The starting design is a 67-residue helical minibinder against a putative integron gene cassette protein from bacteria. All structures and effects on binding described here come from a predictive model, not from experiment.

Target sequence: MESTVKKHINLHVAGASSGQTQPVEVEEVGPDLYRVLFSPGLVEGTAAGDLIRITDVSSGSFEVIEHGGNVSVKWAADSPVGHSLAKADDLLTRLGSRRDGAIAEAAVWTIPVSVGFHAIETQMAQVVALIPGSQWWYGNVYDHAGKPLNWW

Starting binder sequence: MSERDREIVEEARAAAREAWRRIASGEEPPPPEVREAVERALRRLEENGIEDPTLRLMLSAALRRLR

The predicted pose of the binder on its target:
Amino acid sequence: MESTVKKHINLHVAGASSGQTQPVEVEEVGPDLYRVLFSPGLVEGTAAGDLIRITDVSSGSFEVIEHGGNVSVKWAADSPVGHSLAKADDLLTRLGSRRDGAIAEAAVWTIPVSVGFHAIETQMAQVVALIPGSQWWYGNVYDHAGKPLNWW
Amino acid sequence: MSERDREIVEEARAAAREAWRRIASGEEPPPPEVREAVERALRRLEENGIEDPTLRLMLSAALRRLR
Repeated sequence: MESTVKKHINLHVAGASSGQTQPVEVEEVGPDLYRVLFSPGLVEGTAAGDLIRITDVSSGSFEVIEHGGNVSVKWAADSPVGHSLAKADDLLTRLGSRRDGAIAEAAVWTIPVSVGFHAIETQMAQVVALIPGSQWWYGNVYDHAGKPLNWW
Repeated sequence: MSERDREIVEEARAAAREAWRRIASGEEPPPPEVREAVERALRRLEENGIEDPTLRLMLSAALRRLR
């Protein structure tokens, strides 16, 4: 029975001291409890499938209550990536990836953590090679101090 | 975007490139100067009101790896 409501909530954009938020599509599962439906590109610390709790509505602060088994993998460049997006998608298809977002210069994919970090890193080395000078990182593997979160 | 803004952005991009080069090498923790350059770049983007969320994410993600 579908008793949940799909909606957008505003989550804090990492590194933004101005209080910038990004709307994130979620499924409400209780008071201040939401399941993330698509990995956000500008929000760090969560990925599709996670159960999160909003801790401050005005700032968009949240905590992850339960990890959903996916990593978010982000790619960014100094120039538009659109001409290479289809090839990047193809390189990641074998990992069971889903592209959850893109803007002109960046993209984010959701990949099951069960694939393994080595396989993800091997393919992402090829993705960044599509655009020299581009970079990639995980959105939900390290905490603020750079320590692995070890939820996997 | 002004000439000053362009200079700040290019400096931030250079800091990001160096930080990520060091991270990708996978060897020892990089010199503190690399982390300090990333921190300075983030501060300058903020102080000058430069709207570049992707660049800020690249810098902040690098900073998490450099700690």

The binder's third helix supplies most of the interface. Its Leu57, Met58 and Ala61 gather around target Trp137, while its Arg64 forms a salt bridge with target Glu44. From the first helix, Arg13 and Arg17 pair with target Asp78, and Trp20 rests against target Gln135 and Trp137.

The first trial puts aspartate in place of the binder's Arg65 and is predicted to impair binding. The arginine lies against target Tyr142, which a short, acidic side chain may cover poorly. The model cannot place the variant reliably, so its contacts are unknown.

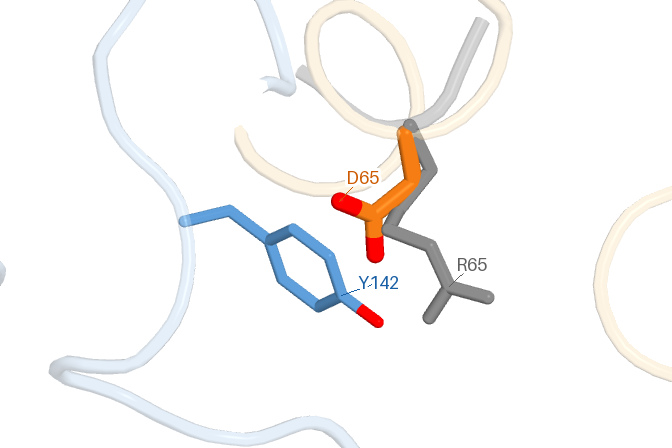
Aspartate (orange) in place of Arg65 (gray), overlaid on the earlier pose beside target Tyr142 (blue). These views use one predicted model apiece and draw its polar contacts as dashes; the text counts only contacts that most of the models share.

Glycine in place of Leu57 also comes out behind in the prediction, with no dependable pose. Leucine touches target Leu42, Glu44 and Trp137; glycine probably leaves that space empty and may loosen the helix.

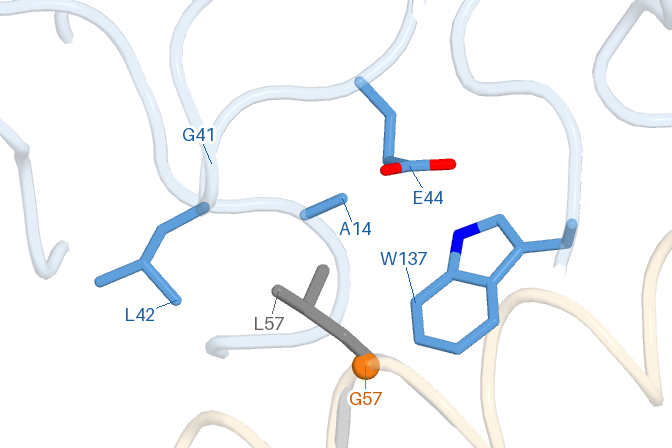
Glycine in place of Leu57, overlaid on the earlier pose near target Leu42, Glu44 and Trp137.

Arginine in place of Met58 is predicted to improve binding greatly. It keeps methionine's contacts with target Ala76 and Trp137, and adds a salt bridge to target Asp78 and a hydrogen bond to target Gln135. The site appears to reward a polar tip on a side chain that can still pack. This variant becomes the working design.

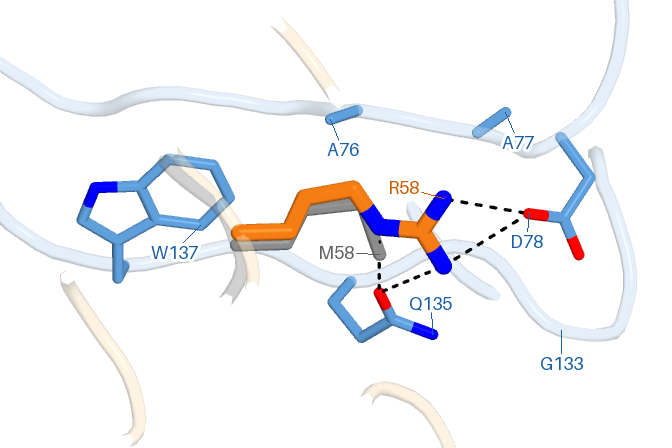
Arginine in place of Met58, with target Ala76, Asp78, Gln135 and Trp137.

Lysine in place of Arg65 is expected to hurt. The charge is retained, but lysine only grazes target Tyr142, suggesting that arginine's reach and flat guanidinium group matter against the ring.

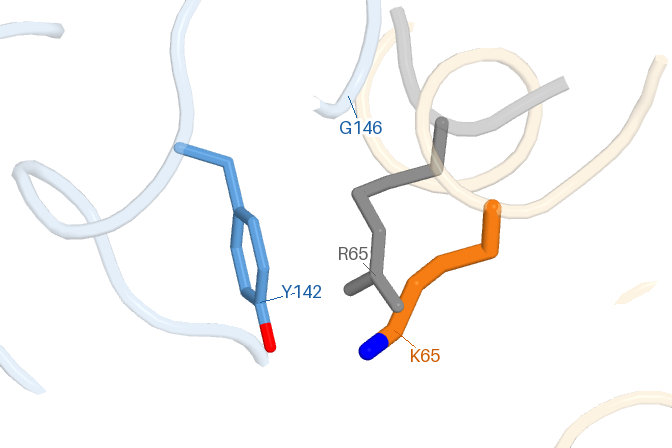
Lysine in place of Arg65, with target Tyr142 and Gly146.

With leucine in place of Arg58, the design falls far behind in the prediction. Leucine touches target Ala76 and Gln135 but gives up both polar bonds and the contact with target Trp137. Binder Arg17 also loses its salt bridge to target Asp78, and new contacts with target Ala14, Gly15 and Ser17 evidently do not compensate.

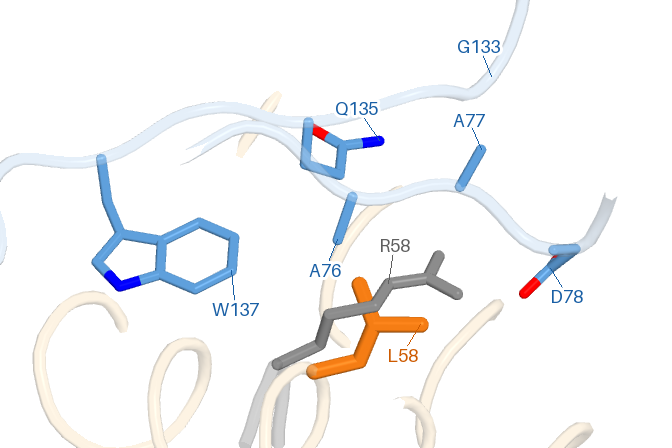
Leucine in place of Arg58, with target Ala76, Asp78, Gln135 and Trp137.

Lysine in place of Leu57 is predicted to destabilize the complex severely, and no trustworthy pose emerges. Although target Glu44 is nearby, burying a charge beside target Leu42 and Trp137 is probably costly.

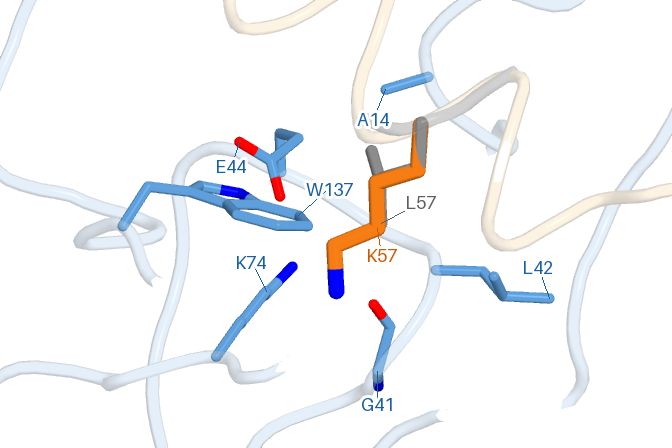
Lysine in place of Leu57, overlaid on the earlier pose near target Leu42, Glu44 and Trp137.

Isoleucine in place of Arg67, the binder's last residue, is expected to hurt badly. The arginine only brushes target His144 and Ala145, and the variant's placement is uncertain, so the contacts do not explain the loss.

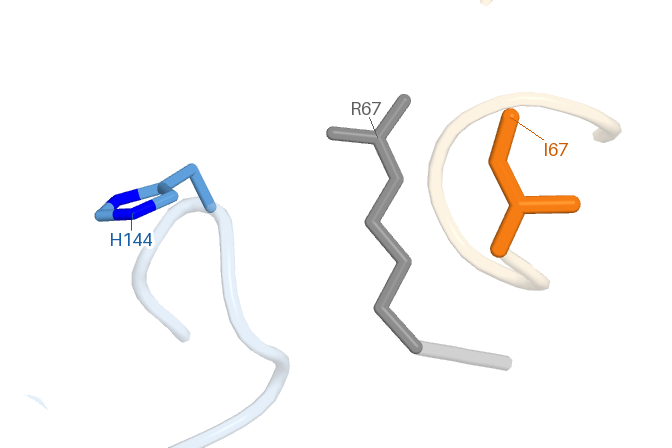
Isoleucine in place of Arg67, overlaid on the earlier pose near target His144.

Asparagine in place of Arg13 comes out behind in the prediction. Arginine holds target Asp78 through packing, a salt bridge and a hydrogen bond to its backbone, whereas the shorter, neutral asparagine hardly reaches it. Binder Arg58 loses its own bridge to that aspartate, and binder Arg56 its hydrogen bond to target Gln20.

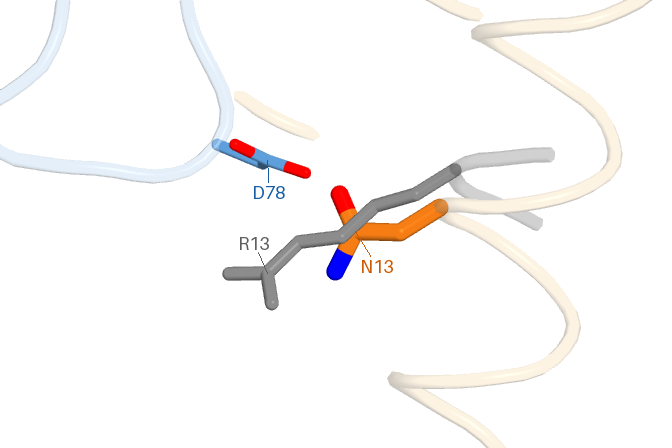
Asparagine in place of Arg13, with target Asp78.

Arginine in place of Trp20 leaves predicted binding about the same. It stays against target Gln135 and trades contact with target Trp137 for a hydrogen bond to the backbone of target Ser134, while binder Arg58 gains hydrogen bonds nearby. Polar gains may offset the lost aromatic packing. The working design keeps tryptophan.

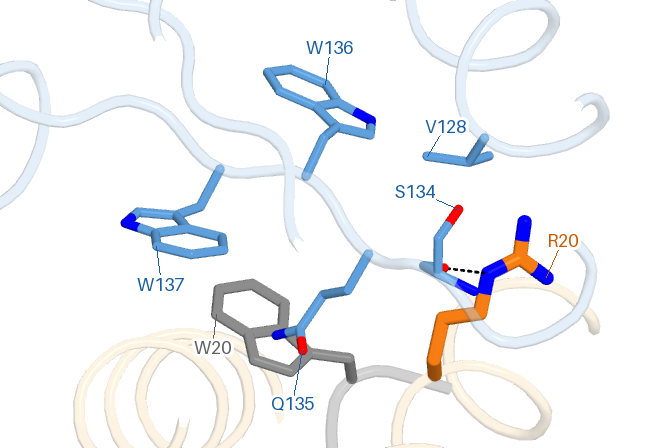
Arginine in place of Trp20, with target Ser134, Gln135 and Trp137.

Tryptophan in place of Leu57 is predicted to impair binding sharply. It retains leucine's partners, reaches target Gly41, Lys74 and Ala106, and forms hydrogen bonds to the target's Gly41 backbone and Glu44. However, binder Pro53 leaves target Leu42, and binder Arg56 releases target Gln20. The bulky ring may shift the helix; extra contacts need not mean a better fit.

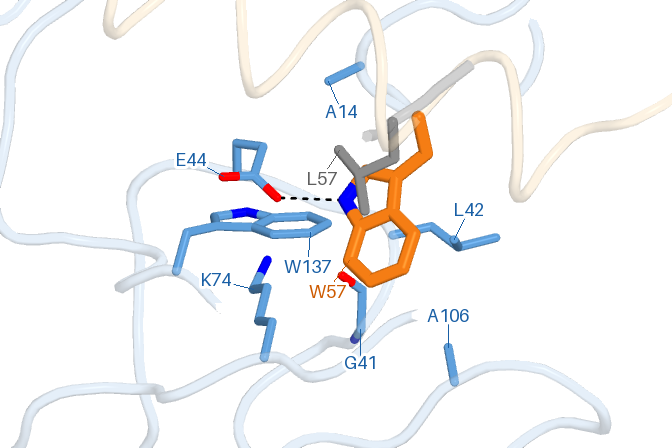
Tryptophan in place of Leu57, with target Gly41, Leu42, Glu44, Lys74 and Trp137.

Isoleucine in place of Arg13 comes out far behind in the prediction, without a reliable pose. A hydrocarbon side chain can make neither of arginine's polar bonds to target Asp78, which is the likely cause.

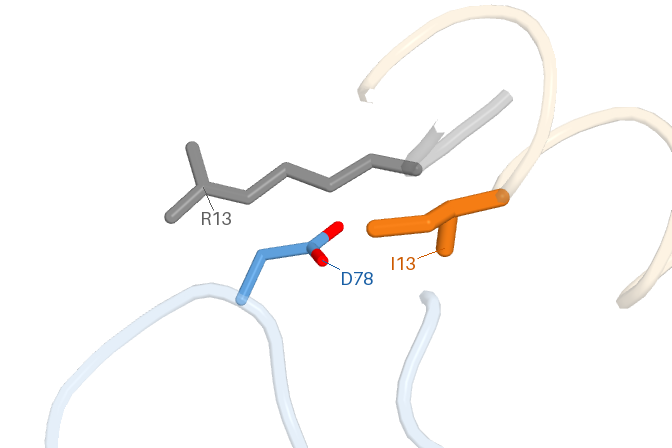
Isoleucine in place of Arg13, overlaid on the earlier pose near target Asp78.

Leucine in place of Ala61 is predicted to destabilize the complex. It still meets target Trp137 and now touches target Glu44, but binder Arg64 loses its salt bridge to that glutamate. Alanine's small size may leave room for the charged pair.

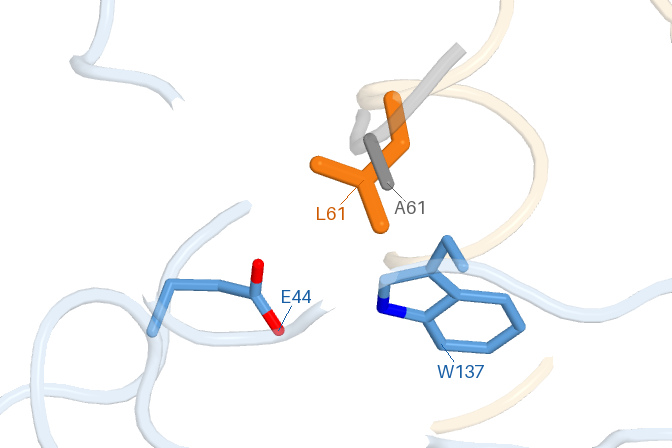
Leucine in place of Ala61, with target Glu44 and Trp137.

Asparagine in place of Arg58 comes out roughly level in the prediction, and arginine stays. Asparagine lacks the salt bridge to target Asp78 but preserves the hydrogen bond to target Gln135 and the contact with target Trp137. This suggests that arginine's advantage over methionine owes more to hydrogen bonding than to charge.

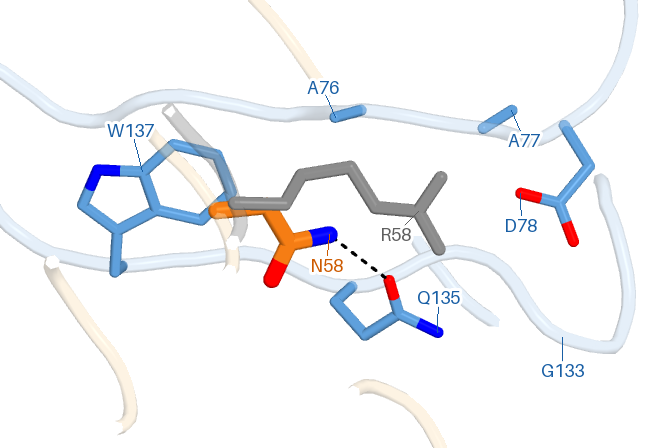
Asparagine in place of Arg58, with target Asp78, Gln135 and Trp137.

Tyrosine in place of Arg58 is expected to hurt greatly, and the model finds no convincing placement. Tyrosine can form hydrogen bonds, but its rigid ring may not fit beside target Ala76 and Trp137 while reaching target Gln135.

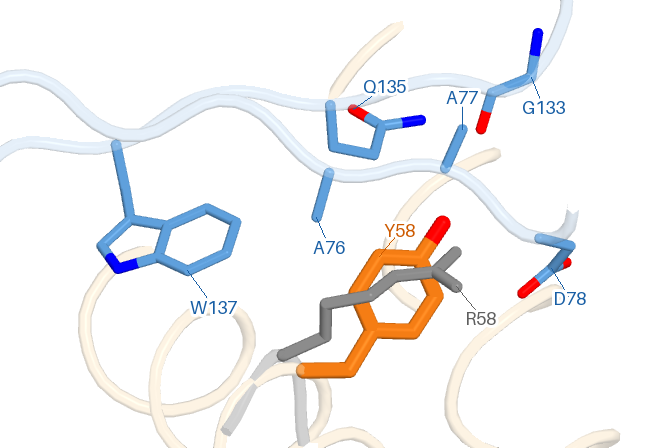
Tyrosine in place of Arg58, overlaid on the earlier pose near target Ala76, Gln135 and Trp137.

Leucine in place of Thr54 is predicted to stabilize the complex. Threonine only skims the target's Leu42, Ala76, Ile103, Glu105 and Ala106, whereas leucine settles against all but Ile103, apparently filling a largely nonpolar hollow. Target Gln20 loses its hydrogen bond with binder Arg56 and meets binder Pro53 instead. The mutation joins the working design.

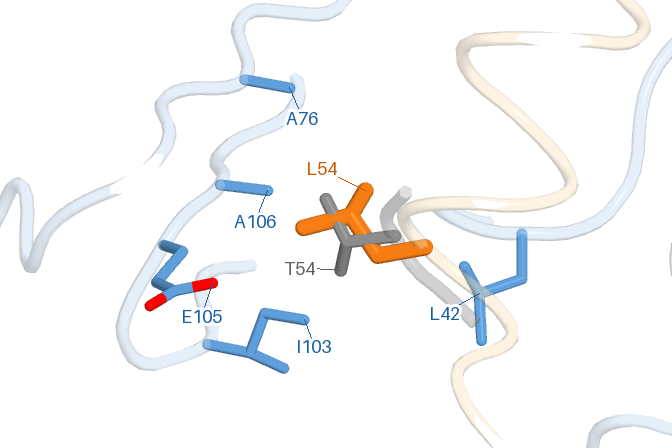
Leucine in place of Thr54, with target Leu42, Ala76, Ile103, Glu105 and Ala106.

Valine in place of Leu54 makes little difference to predicted binding. On the target, it keeps Glu105 and Ala106 and exchanges Leu42 and Ala76 for Ile103, so the hollow seems to accept more than one aliphatic shape. Leucine is retained.

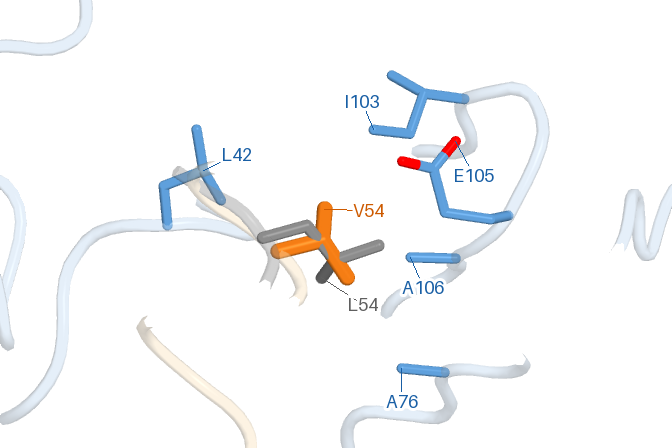
Valine in place of Leu54, with target Leu42, Ala76, Ile103, Glu105 and Ala106.

Methionine in place of Leu57 is predicted to impair binding. It keeps the same partners and adds target Ala14, but binder Leu54 loses touch with target Leu42. The longer, more flexible chain may disturb its neighbour's packing.

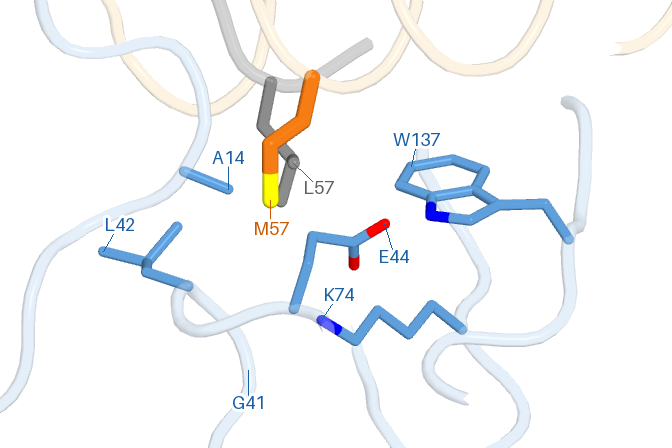
Methionine in place of Leu57, with target Ala14, Leu42, Glu44 and Trp137.

Leucine in place of Ala62 comes out ahead in the prediction and is carried forward. Alanine has no consistent target contact, while leucine reaches target Gln135. Binder Trp20 gains contact with target Trp136 and a hydrogen bond to the backbone of target Ser134, and binder Leu57 gains target Ala14; both leave target Trp137. The benefit may come from this resettling as well as the new packing.

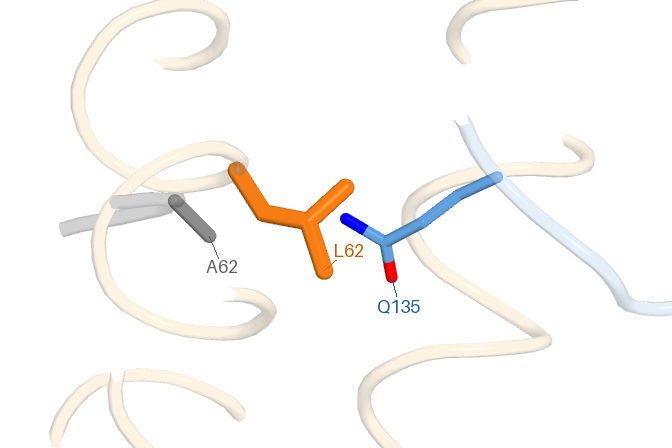
Leucine in place of Ala62, with target Gln135.

Glutamine in place of Arg56 is expected neither to help nor to hurt, and is not adopted. Both side chains lie against target Gly15, and glutamine's added hydrogen bond to that backbone brings no evident gain.

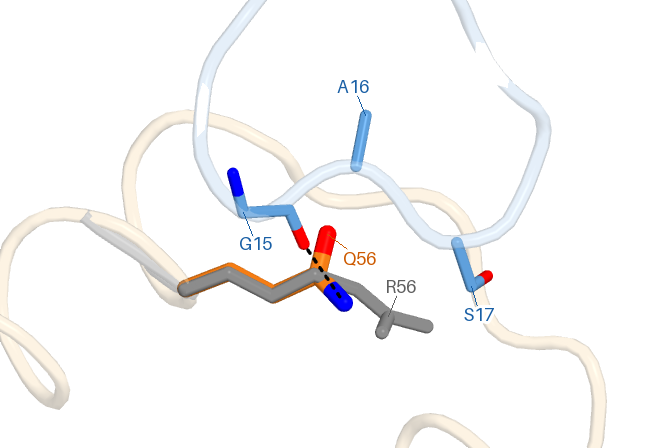
Glutamine in place of Arg56, with target Gly15, Ala16 and Ser17.

The best design overall carries leucine in place of Thr54, arginine in place of Met58 and leucine in place of Ala62. It comes out far ahead of the start in the prediction, with a confidently modelled interface.

Final binder sequence: MSERDREIVEEARAAAREAWRRIASGEEPPPPEVREAVERALRRLEENGIEDPLLRLRLSALLRRLR

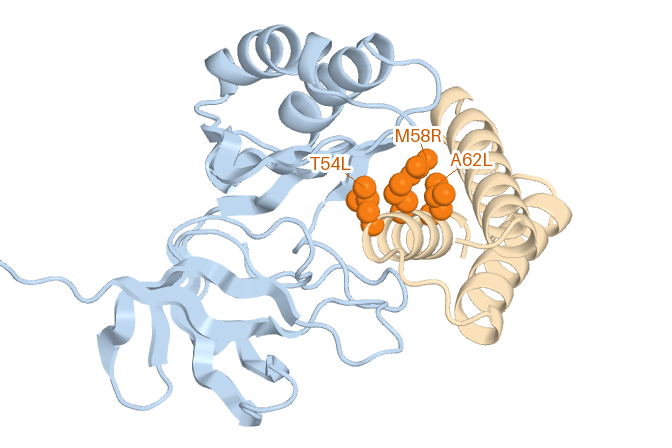
The final complex, with the target pale blue, the binder pale orange and the mutated side chains as orange spheres.

Against this target, the predictions favor a helix with closely fitted nonpolar side chains and well-placed polar ones. On the binder, that means leucine or valine at 54, leucine at 57 and 62, and a small alanine at 61. Position 58 does best with arginine or asparagine, which lie against target Trp137 while hydrogen bonding to target Gln135. Around this core, the favored designs keep Arg13 and Arg17 at target Asp78 and Arg64 at target Glu44, though of these only Arg13 is tested directly. Binder positions 20 and 56 each tolerate the polar replacement tried.

The predictions argue against shrinking, enlarging or charging binder Leu57, crowding position 61, or putting a nonpolar or aromatic residue at 58. They also favor leaving binder Arg13, Arg65 and Arg67 alone, even though the last two make no firm contact in the final model.